A binder for this site had to meet conflicting chemical demands. The largely helical surface placed nonpolar side chains, which favor burial, close to charged and polar ones, which need partners when they lose their water. The target was a Dactylosporangium protein containing an antitoxin Xre/MbcA/ParS-like toxin-binding domain, and the sequence used may be just one domain of it. The binder was a nanobody of 121 residues.

Target sequence: MTVGVLSTSGIDRCVALLGEELTAYIAGAASVGEFHRWRTDRVRWSQFAVRIQGAVEVADTFARANRLGAAAGWLREVGAAGVAGRSPARLLREATGDTFKRVLDSAERFTRR

Starting nanobody: QVQLVESGGGLVQAGDSLRLSCAASGLTSSIDSMGWFRQAPGREREFVASIFLRSGITYGTDSVKGRFAISRDNAKNTMYLQMNSLKPEDTAVYYCAATNKFTIDTDYDYWGQGTQVTVSS

Backbone model:
């Protein structure tokens, strides 16, 4: 089964909410330039679409709590999702399925405070 | 417990539109995504489209891009698949699915019984 879909609105939303550098990092790119090249590569899209979706869900969690301005900082803060030595952004970049839910749950807990 | 019931299938002609509905009951806050899959005779079941329930962001397979649109009415716990410009190749049993895993097109845990869509040439 192939996810051959480019969610341009999801990428654009992520860039608008978190900026290009953080979006590119979470997607797994080595640079913003590499990320821009990936945006046109339909085959590669499936590899990072889930990571970008995770980032959007975090940002939306912060937005729903009227705390969107804190989202990028939280994503960069080592240990913020309860894993020593890892920022939430790094966890999303390296994520498997269970890791996404853990990061999202941490964002919800943080924003409820 | 999660229960999913599809409706809206039928026999249509190529070029027609059809809207499928998936009535969901027992959804918990742990359900992250819902989606549509289809299975034509002699083929493996394939992903069609999905929606993340928190954000409303959608994904769809290339063969239906621009023709099908997934949506959801949160108040009714109902997911829809709007199918436009139907082709004979779209003939299949369409299944509604849901998952508590963070995924786009795999690892769906809850399945409906399916609704038949037949597109004649």
């Amino acid at each position: 089964m192939t996810v051959g879909v480019l969610s341009t609105s999801g990428i654009d939303r992520c860039v608008a909410l978190l900026g290009e550098e953080l979006t590119a990092y979470i997607a797994g790119a080595a640079s913003v330039g590499e990320f821009h090249r990936w945006r046109t590569d339909r085959v590669r899209w499936s590899q990072f679409a889930v990571r970008i979706q995770g980032a959007v869900e975090v940002a939306d969690t912060f937005a729903r709590a009227n705390r969107l301005g804190a989202a990028a900082g939280w994503l960069r803060e080592v240990g913020a999702a309860g894993v020593a030595g890892r920022s939430p952004a790094r966890l999303l970049r390296e994520a498997t399925g269970d890791t996404f839910k853990r990061v999202l749950d941490s964002a919800e807990r943080f924003t409820r405070r | 417990q999660v229960q999913l019931v599809e409706s809206g299938g039928g026999l249509v002609q190529a070029g027609d539109s059809l809207r499928l509905s998936c009535a969901a009951s027992g959804l918990t806050s742990s359900i992250d995504s819902m989606g549509w899959f289809r299975q034509a005779p002699g083929r493996e079941r394939e992903f069609v489209a999905s929606i993340f329930l928190r954000s409303g962001i959608t994904y769809g397979t290339d063969s239906v891009k621009g023709r099908f649109a997934i949506s959801r009415d949160n108040a009714k716990n109902t997911m829809y698949l709007q199918m436009n410009s139907l082709k004979p190749e779209d003939t299949a049993v369409y299944y509604c699915a849901a998952t508590n895993k963070f995924t786009i097109d795999t690892d769906y845990d809850y399945w409906g019984q399916g609704t038949q869509v037949t597109v004649s040439s």

All structures and outcomes here were computed predictions, with nothing measured in the laboratory. Residues are numbered sequentially along each chain, without an antibody numbering scheme.

In the starting model, the nanobody's CDR1 loop met the target's Lys101, while CDR2 lay across target residues including Gln53 and Glu57. From CDR3, Phe102 and Ile104 reached a mostly nonpolar patch around the target's Val50. Each variant carried one swap and was compared with the best design so far.

## Variant 1: D105R

D105R, in CDR3, was predicted to diminish binding sharply. The nanobody's Asp105 had no lasting contact with the target, and the arginine variant could not be placed reliably. The contacts did not explain this result, although reversing a charge may disturb a loop's shape or its electrostatic surroundings.

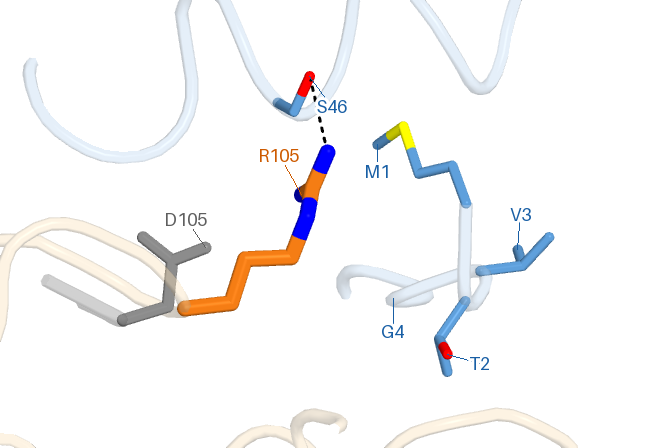
D105R is shown near target residues Met1, Val3 and Ser46, with the old side chain gray, the new one orange and the target's residues blue. Only one of the repeated predictions is pictured each time, with dashes for its possible hydrogen bonds; the text counts only contacts that most of the models share.

## Variant 2: Y59E

With Y59E in CDR2, the predicted effect was strongly negative. The binder's Tyr59 had rested against the target's Ser7 and Gln53 and formed a hydrogen bond with Gln53. No dependable complex emerged with glutamate, which probably could not replace the ring's broad surface and brought a charge that is costly to bury.

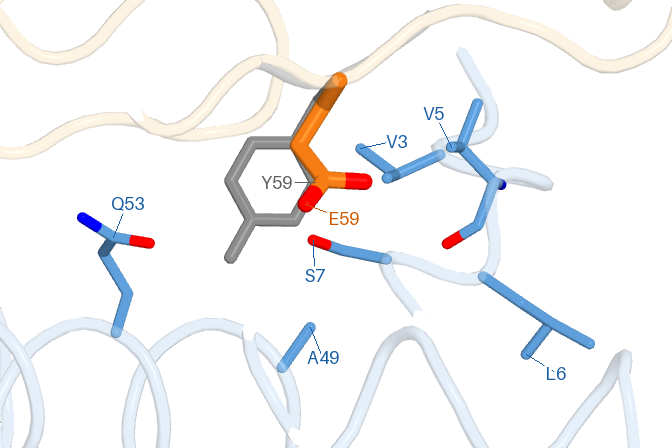
Y59E is overlaid on the earlier design's pose, beside target residues Leu6, Ser7 and Gln53.

## Variant 3: I104F

The CDR3 swap I104F underperformed badly in silico. The nanobody's Ile104 had nestled against the target's Ala49 and Val50, whereas the phenylalanine variant had no convincing placement. Both side chains are hydrophobic, so the difficulty was probably one of shape, with a flat ring replacing a compact, branched group.

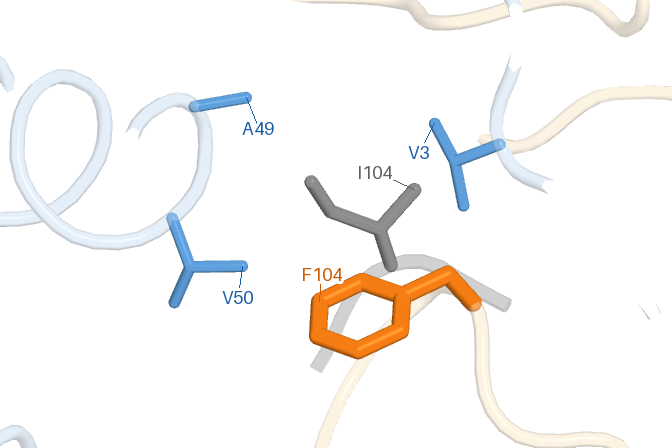
I104F is overlaid on the earlier design's pose, near target residues Val3, Ala49 and Val50.

## Variant 4: S55G

S55G, in CDR2, was predicted to diminish binding greatly. The binder's Ser55 had made a hydrogen bond to the target's Glu57, and with glycine the modelled complex became uncertain. Removing the hydroxyl presumably deprived the carboxylate of a partner, and glycine may also have loosened the loop.

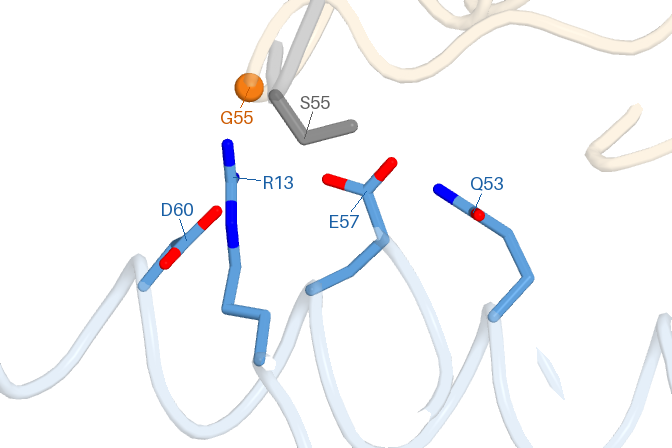
S55G is overlaid on the earlier design's pose, with target residues Arg13, Gln53, Glu57 and Asp60.

## Variant 5: D32F

D32F, in CDR1, outperformed the starting design in silico. The nanobody's Asp32 had both touched the target's Lys101 and formed a salt bridge with it. Phenylalanine kept the contact without the charge pairing. The pose shifted, and the binder's Ser30 and Asn100 lost their backbone hydrogen bonds to Lys101.

Lysine has a long hydrocarbon stem, and covering it with a ring may have been worth more than these polar links, which compete with water. D32F was carried forward.

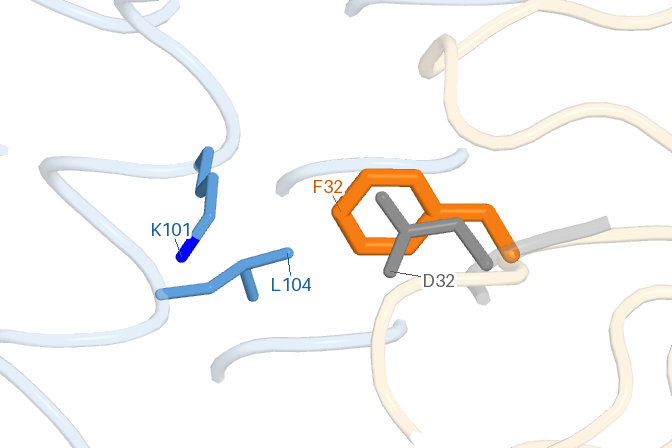
D32F is shown beside target residues Lys101 and Leu104.

## Variant 6: Y59H

The predicted effect of Y59H was negative. In the best design so far, the binder's Tyr59 lay against the target's Leu6 and Gln53. Histidine retained the Leu6 contact and the hydrogen bond to Gln53, but no longer packed against that glutamine, and the pose moved. The smaller ring seemed to reproduce only part of tyrosine's role.

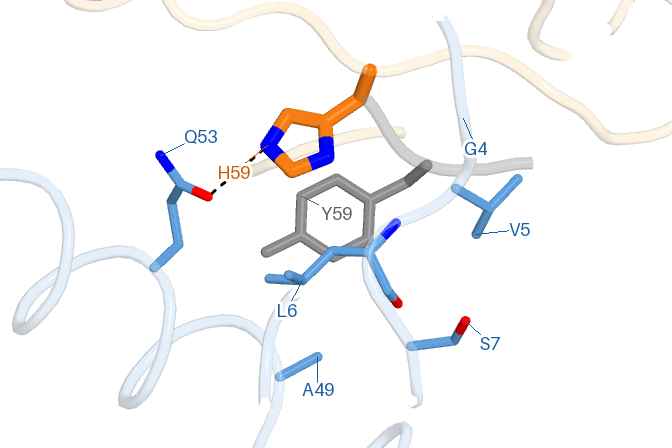
Y59H is shown among target residues Leu6, Ser7, Ala49 and Gln53.

## Variant 7: F32N

F32N fell far behind the best design so far in silico. It removed the binder's ring from the target's Lys101 and left no trustworthy pose. Asparagine offered neither phenylalanine's nonpolar surface nor the original aspartate's charge, so it probably had little means of holding the lysine. Phe32 stayed.

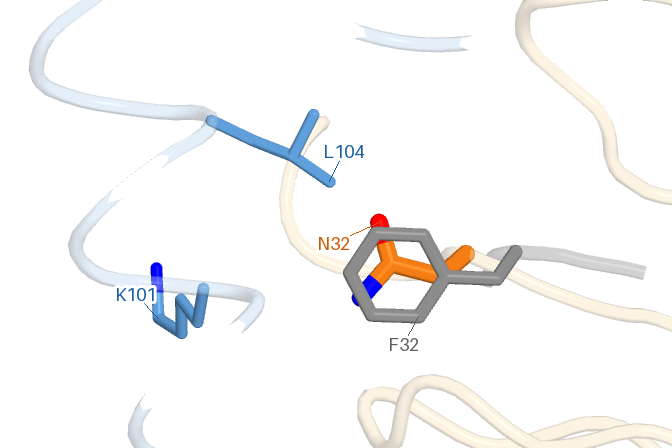
F32N is shown next to target residues Lys101 and Leu104.

## Variant 8: R54H

For R54H, in CDR2, the predicted effect was heavily negative. The nanobody's Arg54 had formed a salt bridge with the target's Glu108 while lying near the target's like-charged Arg64. The histidine variant could not be positioned with confidence. Being shorter and mostly uncharged at neutral pH, histidine was unlikely to sustain the salt bridge.

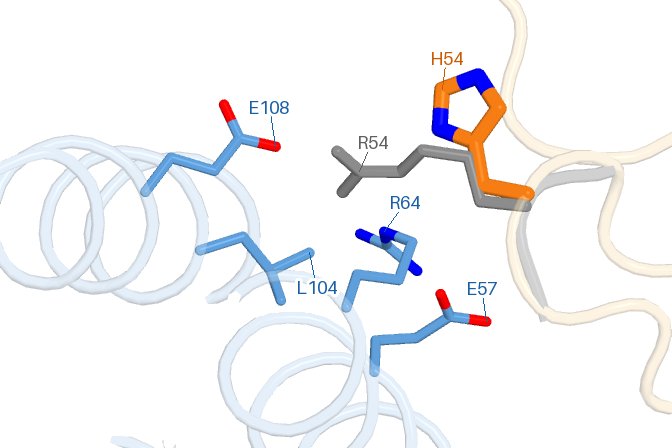
R54H is overlaid on the earlier design's pose, near target residues Glu57, Arg64 and Glu108.

## Variant 9: I57T

I57T, also in CDR2, was predicted to boost binding. The binder's Ile57 had pressed against the target's Gly10, Arg13, Gln53 and Val56. Threonine kept only the Gln53 packing, but added hydrogen bonds to Arg13 and Gln53. Nearby, the binder's Phe52 gained contact with the target's Glu57, and its Ser55 with the target's Asp60.

Threonine is branched like isoleucine but smaller and polar, which apparently suited these neighbors and may have let the loop settle closer. I57T joined D32F in the best design so far.

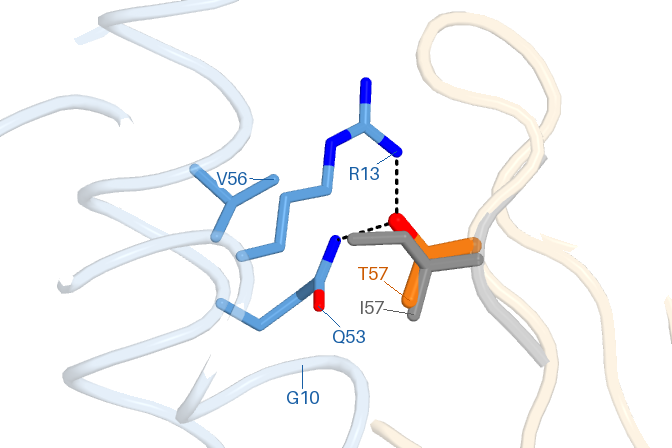
I57T is shown with target residues Gly10, Arg13, Gln53 and Val56.

## Variant 10: S55L

S55L underperformed by a wide margin in silico. By this stage, the binder's Ser55 made hydrogen bonds to the target's Gln53 and Glu57, had a backbone hydrogen bond with Arg13, and touched Asp60. Leucine gave no reliable complex. Its bulky hydrocarbon probably crowded this polar cluster while offering no substitute for the hydroxyl.

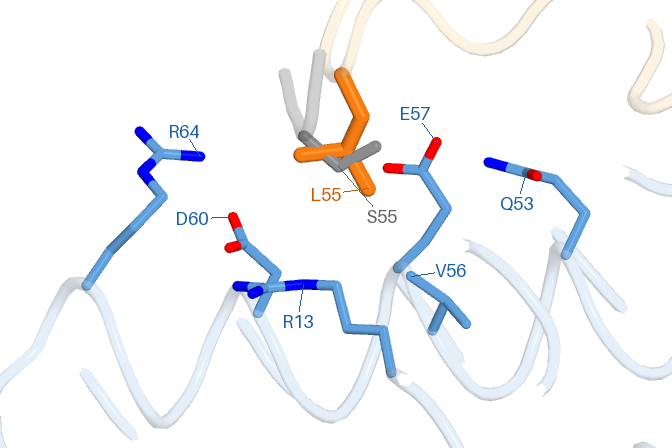
S55L is shown among target residues Arg13, Gln53, Glu57 and Asp60.

## Variant 11: F52Y

The CDR2 swap F52Y was predicted to diminish binding substantially. Like the nanobody's Phe52, tyrosine lay against the target's Gln53 and Glu57, so the contacts alone did not account for the loss. One possibility was that the added hydroxyl took up scarce room or was buried without a partner.

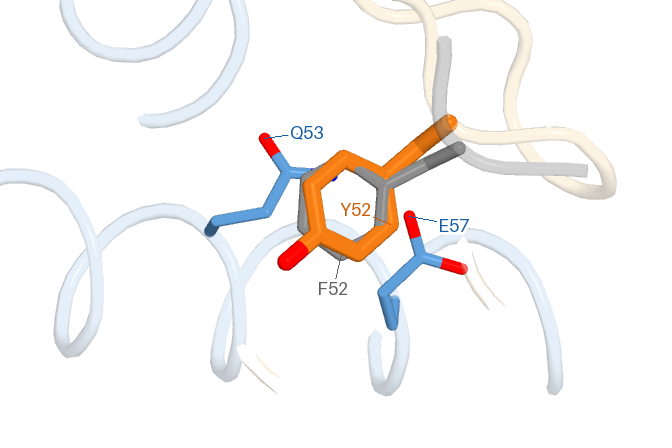
F52Y is shown against target residues Gln53 and Glu57.

## Variant 12: I104W

With I104W, the predicted effect was severely negative. The binder's Ile104 had still been touching the target's Ala49 and Val50, but no credible pose was found with tryptophan. Together with the phenylalanine result, this suggested that the patch could not accommodate an aromatic ring from this position.

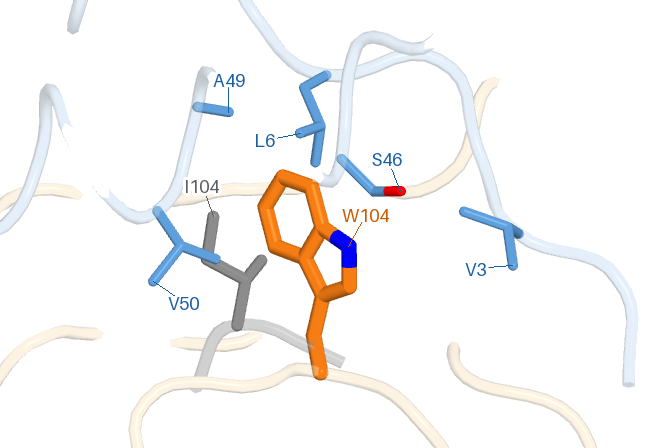
I104W is overlaid on the earlier design's pose, near target residues Leu6, Ser46, Ala49 and Val50.

## Variant 13: F52G

F52G greatly underperformed the best design so far in silico. It stripped away the binder's ring that had covered the target's Gln53 and Glu57, and the placement became unreliable. Glycine probably left a gap and made CDR2 more flexible. Since tyrosine had also fared poorly, the position appeared to require phenylalanine's particular fit.

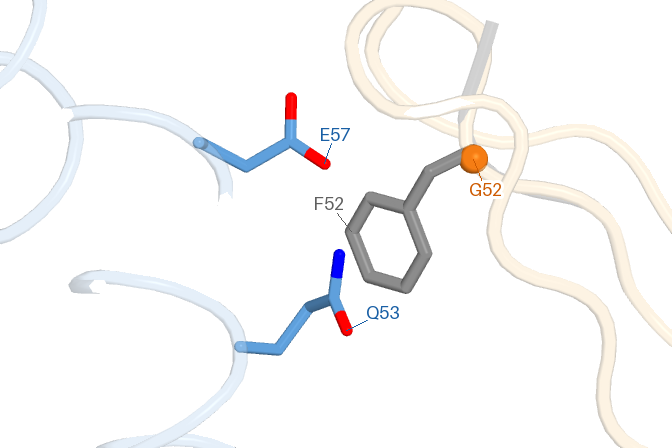
F52G is overlaid on the earlier design's pose, beside target residues Gln53 and Glu57.

## Variant 14: S55Q

S55Q was predicted to diminish binding steeply. Glutamine can form hydrogen bonds, yet it yielded no dependable arrangement to replace the network linking the binder's Ser55 to the target's Arg13, Gln53 and Glu57. Taken with glycine and leucine, it implied that this position needed a polar group held close to the backbone.

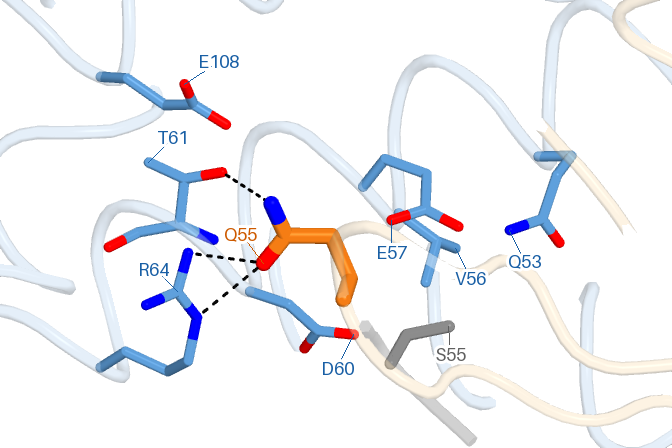
S55Q is shown among target residues Gln53, Glu57, Asp60 and Arg64.

## Variant 15: I104V

The predicted effect of I104V was large and negative. Valine is only a methylene group smaller than the binder's Ile104, but it made no persistent contact with the target, giving up Ala49 and Val50. Isoleucine thus seemed to occupy a narrow window, long enough to reach the patch without the bulk of a ring.

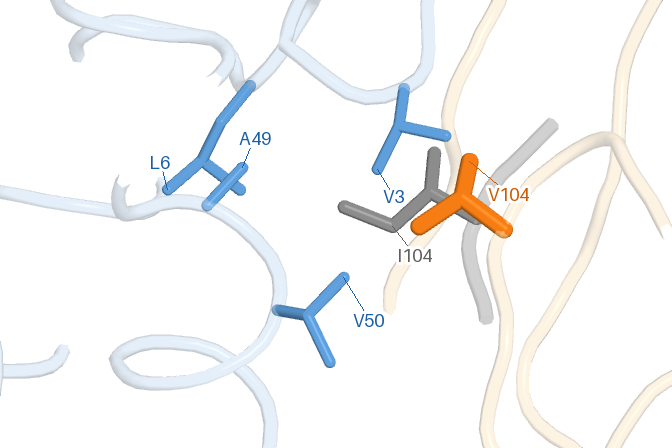
I104V is shown near target residues Val3, Leu6, Ala49 and Val50.

## Variant 16: Y59S

Y59S underperformed heavily in silico. The binder's Tyr59 had touched the target's Leu6 and Gln53, hydrogen bonding to the latter, whereas serine left the pose in doubt. A hydroxyl without the ring probably lacked both reach and packing surface. That reading agreed with histidine, the only ring substituted here, suffering the mildest loss.

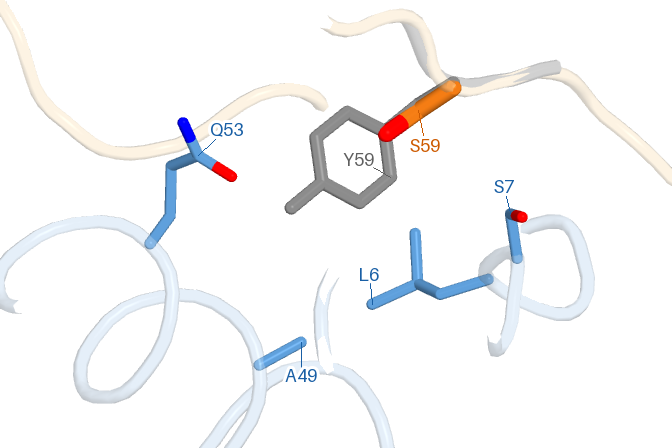
Y59S is overlaid on the earlier design's pose, with target residues Leu6, Ser7, Ala49 and Gln53.

## Variant 17: F102Y

F102Y, in CDR3, was predicted to diminish binding drastically. The nanobody's Phe102 had been surrounded by the target's Val50, Gln53, Gly54, Glu57, Phe100 and Leu104. The tyrosine variant could not be seated convincingly. In such an enclosed, largely nonpolar pocket, a hydroxyl would probably clash or lose its water without compensation.

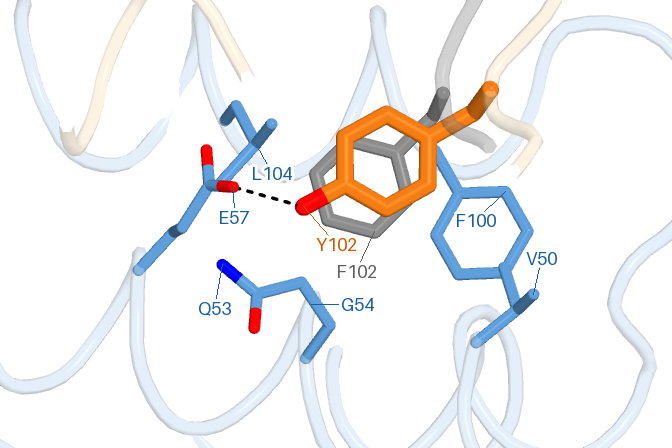
F102Y is shown amid target residues Val50, Gln53, Gly54, Glu57, Phe100 and Leu104.

## Variant 18: R54K

R54K outperformed the best design so far in silico. Lysine preserved the salt bridge from the binder's Arg54 to the target's Glu108 and remained near the positive charge of the target's Arg64. As the pose shifted, a backbone hydrogen bond to Arg64 gave way to packing against that residue.

Unlike histidine, lysine retained a full charge on a long chain, and its slimmer tip may have fitted beside Arg64 more easily than arginine's. The swap was kept.

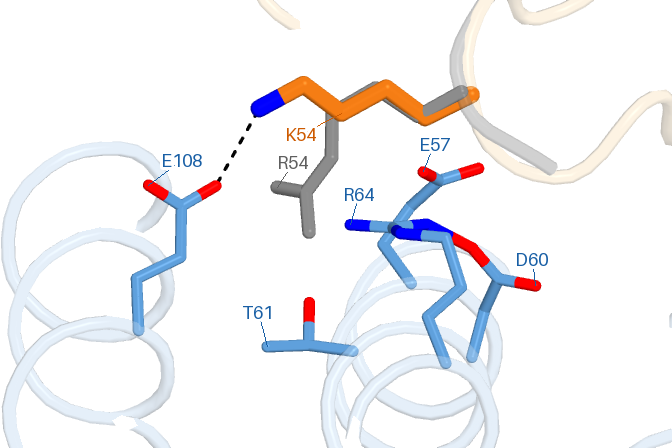
R54K is shown with target residues Glu57, Asp60, Arg64 and Glu108.

## The resulting design

The best design overall combined D32F, I57T and R54K. It far outperformed the starting nanobody in silico, and its interface was modelled with confidence.

Final nanobody: QVQLVESGGGLVQAGDSLRLSCAASGLTSSIFSMGWFRQAPGREREFVASIFLKSGTTYGTDSVKGRFAISRDNAKNTMYLQMNSLKPEDTAVYYCAATNKFTIDTDYDYWGQGTQVTVSS

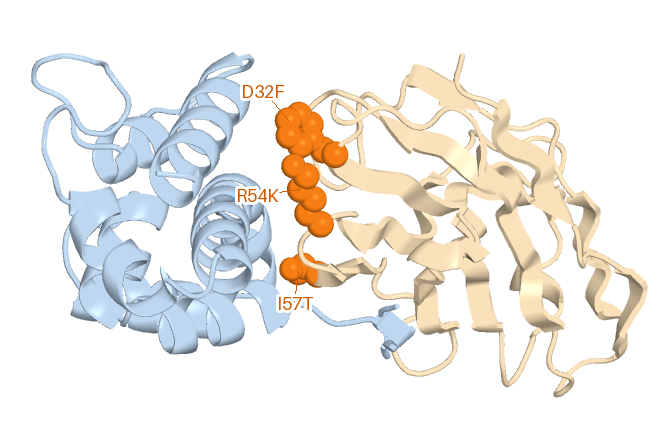
The whole final complex is shown with the target pale blue, the binder pale orange and the side chains that differ from the start as orange spheres.

## What the predictions favored

The predictions favored closely fitted nonpolar side chains at several binder positions. Phe102 filled the pocket lined by the target's Val50, Phe100 and Leu104, while Ile104 reached the target's Ala49 and Val50. Phe52 covered the target's Gln53 and Glu57, and Phe32 ended up against the target's Lys101 and Leu104.

Elsewhere in CDR2, they favored polar groups of the right length. The small hydroxyl residues Ser55 and Thr57 served the target's Arg13 and Gln53, with Ser55 also engaging Glu57. The binder's Lys54 supplied a long, positive partner for the target's Glu108. Its Tyr59 combined a hydrogen bond to the target's Gln53 with packing against that residue and, in the final model, Trp45.

The predictions argued against adding a hydroxyl to the binder's Phe52 or Phe102, removing the ring at 32, 52 or 59, and changing the size of Ser55 or Ile104. They also disfavored histidine at 54 or 59 and arginine in place of Asp105, even though that aspartate had no stable contact with the target.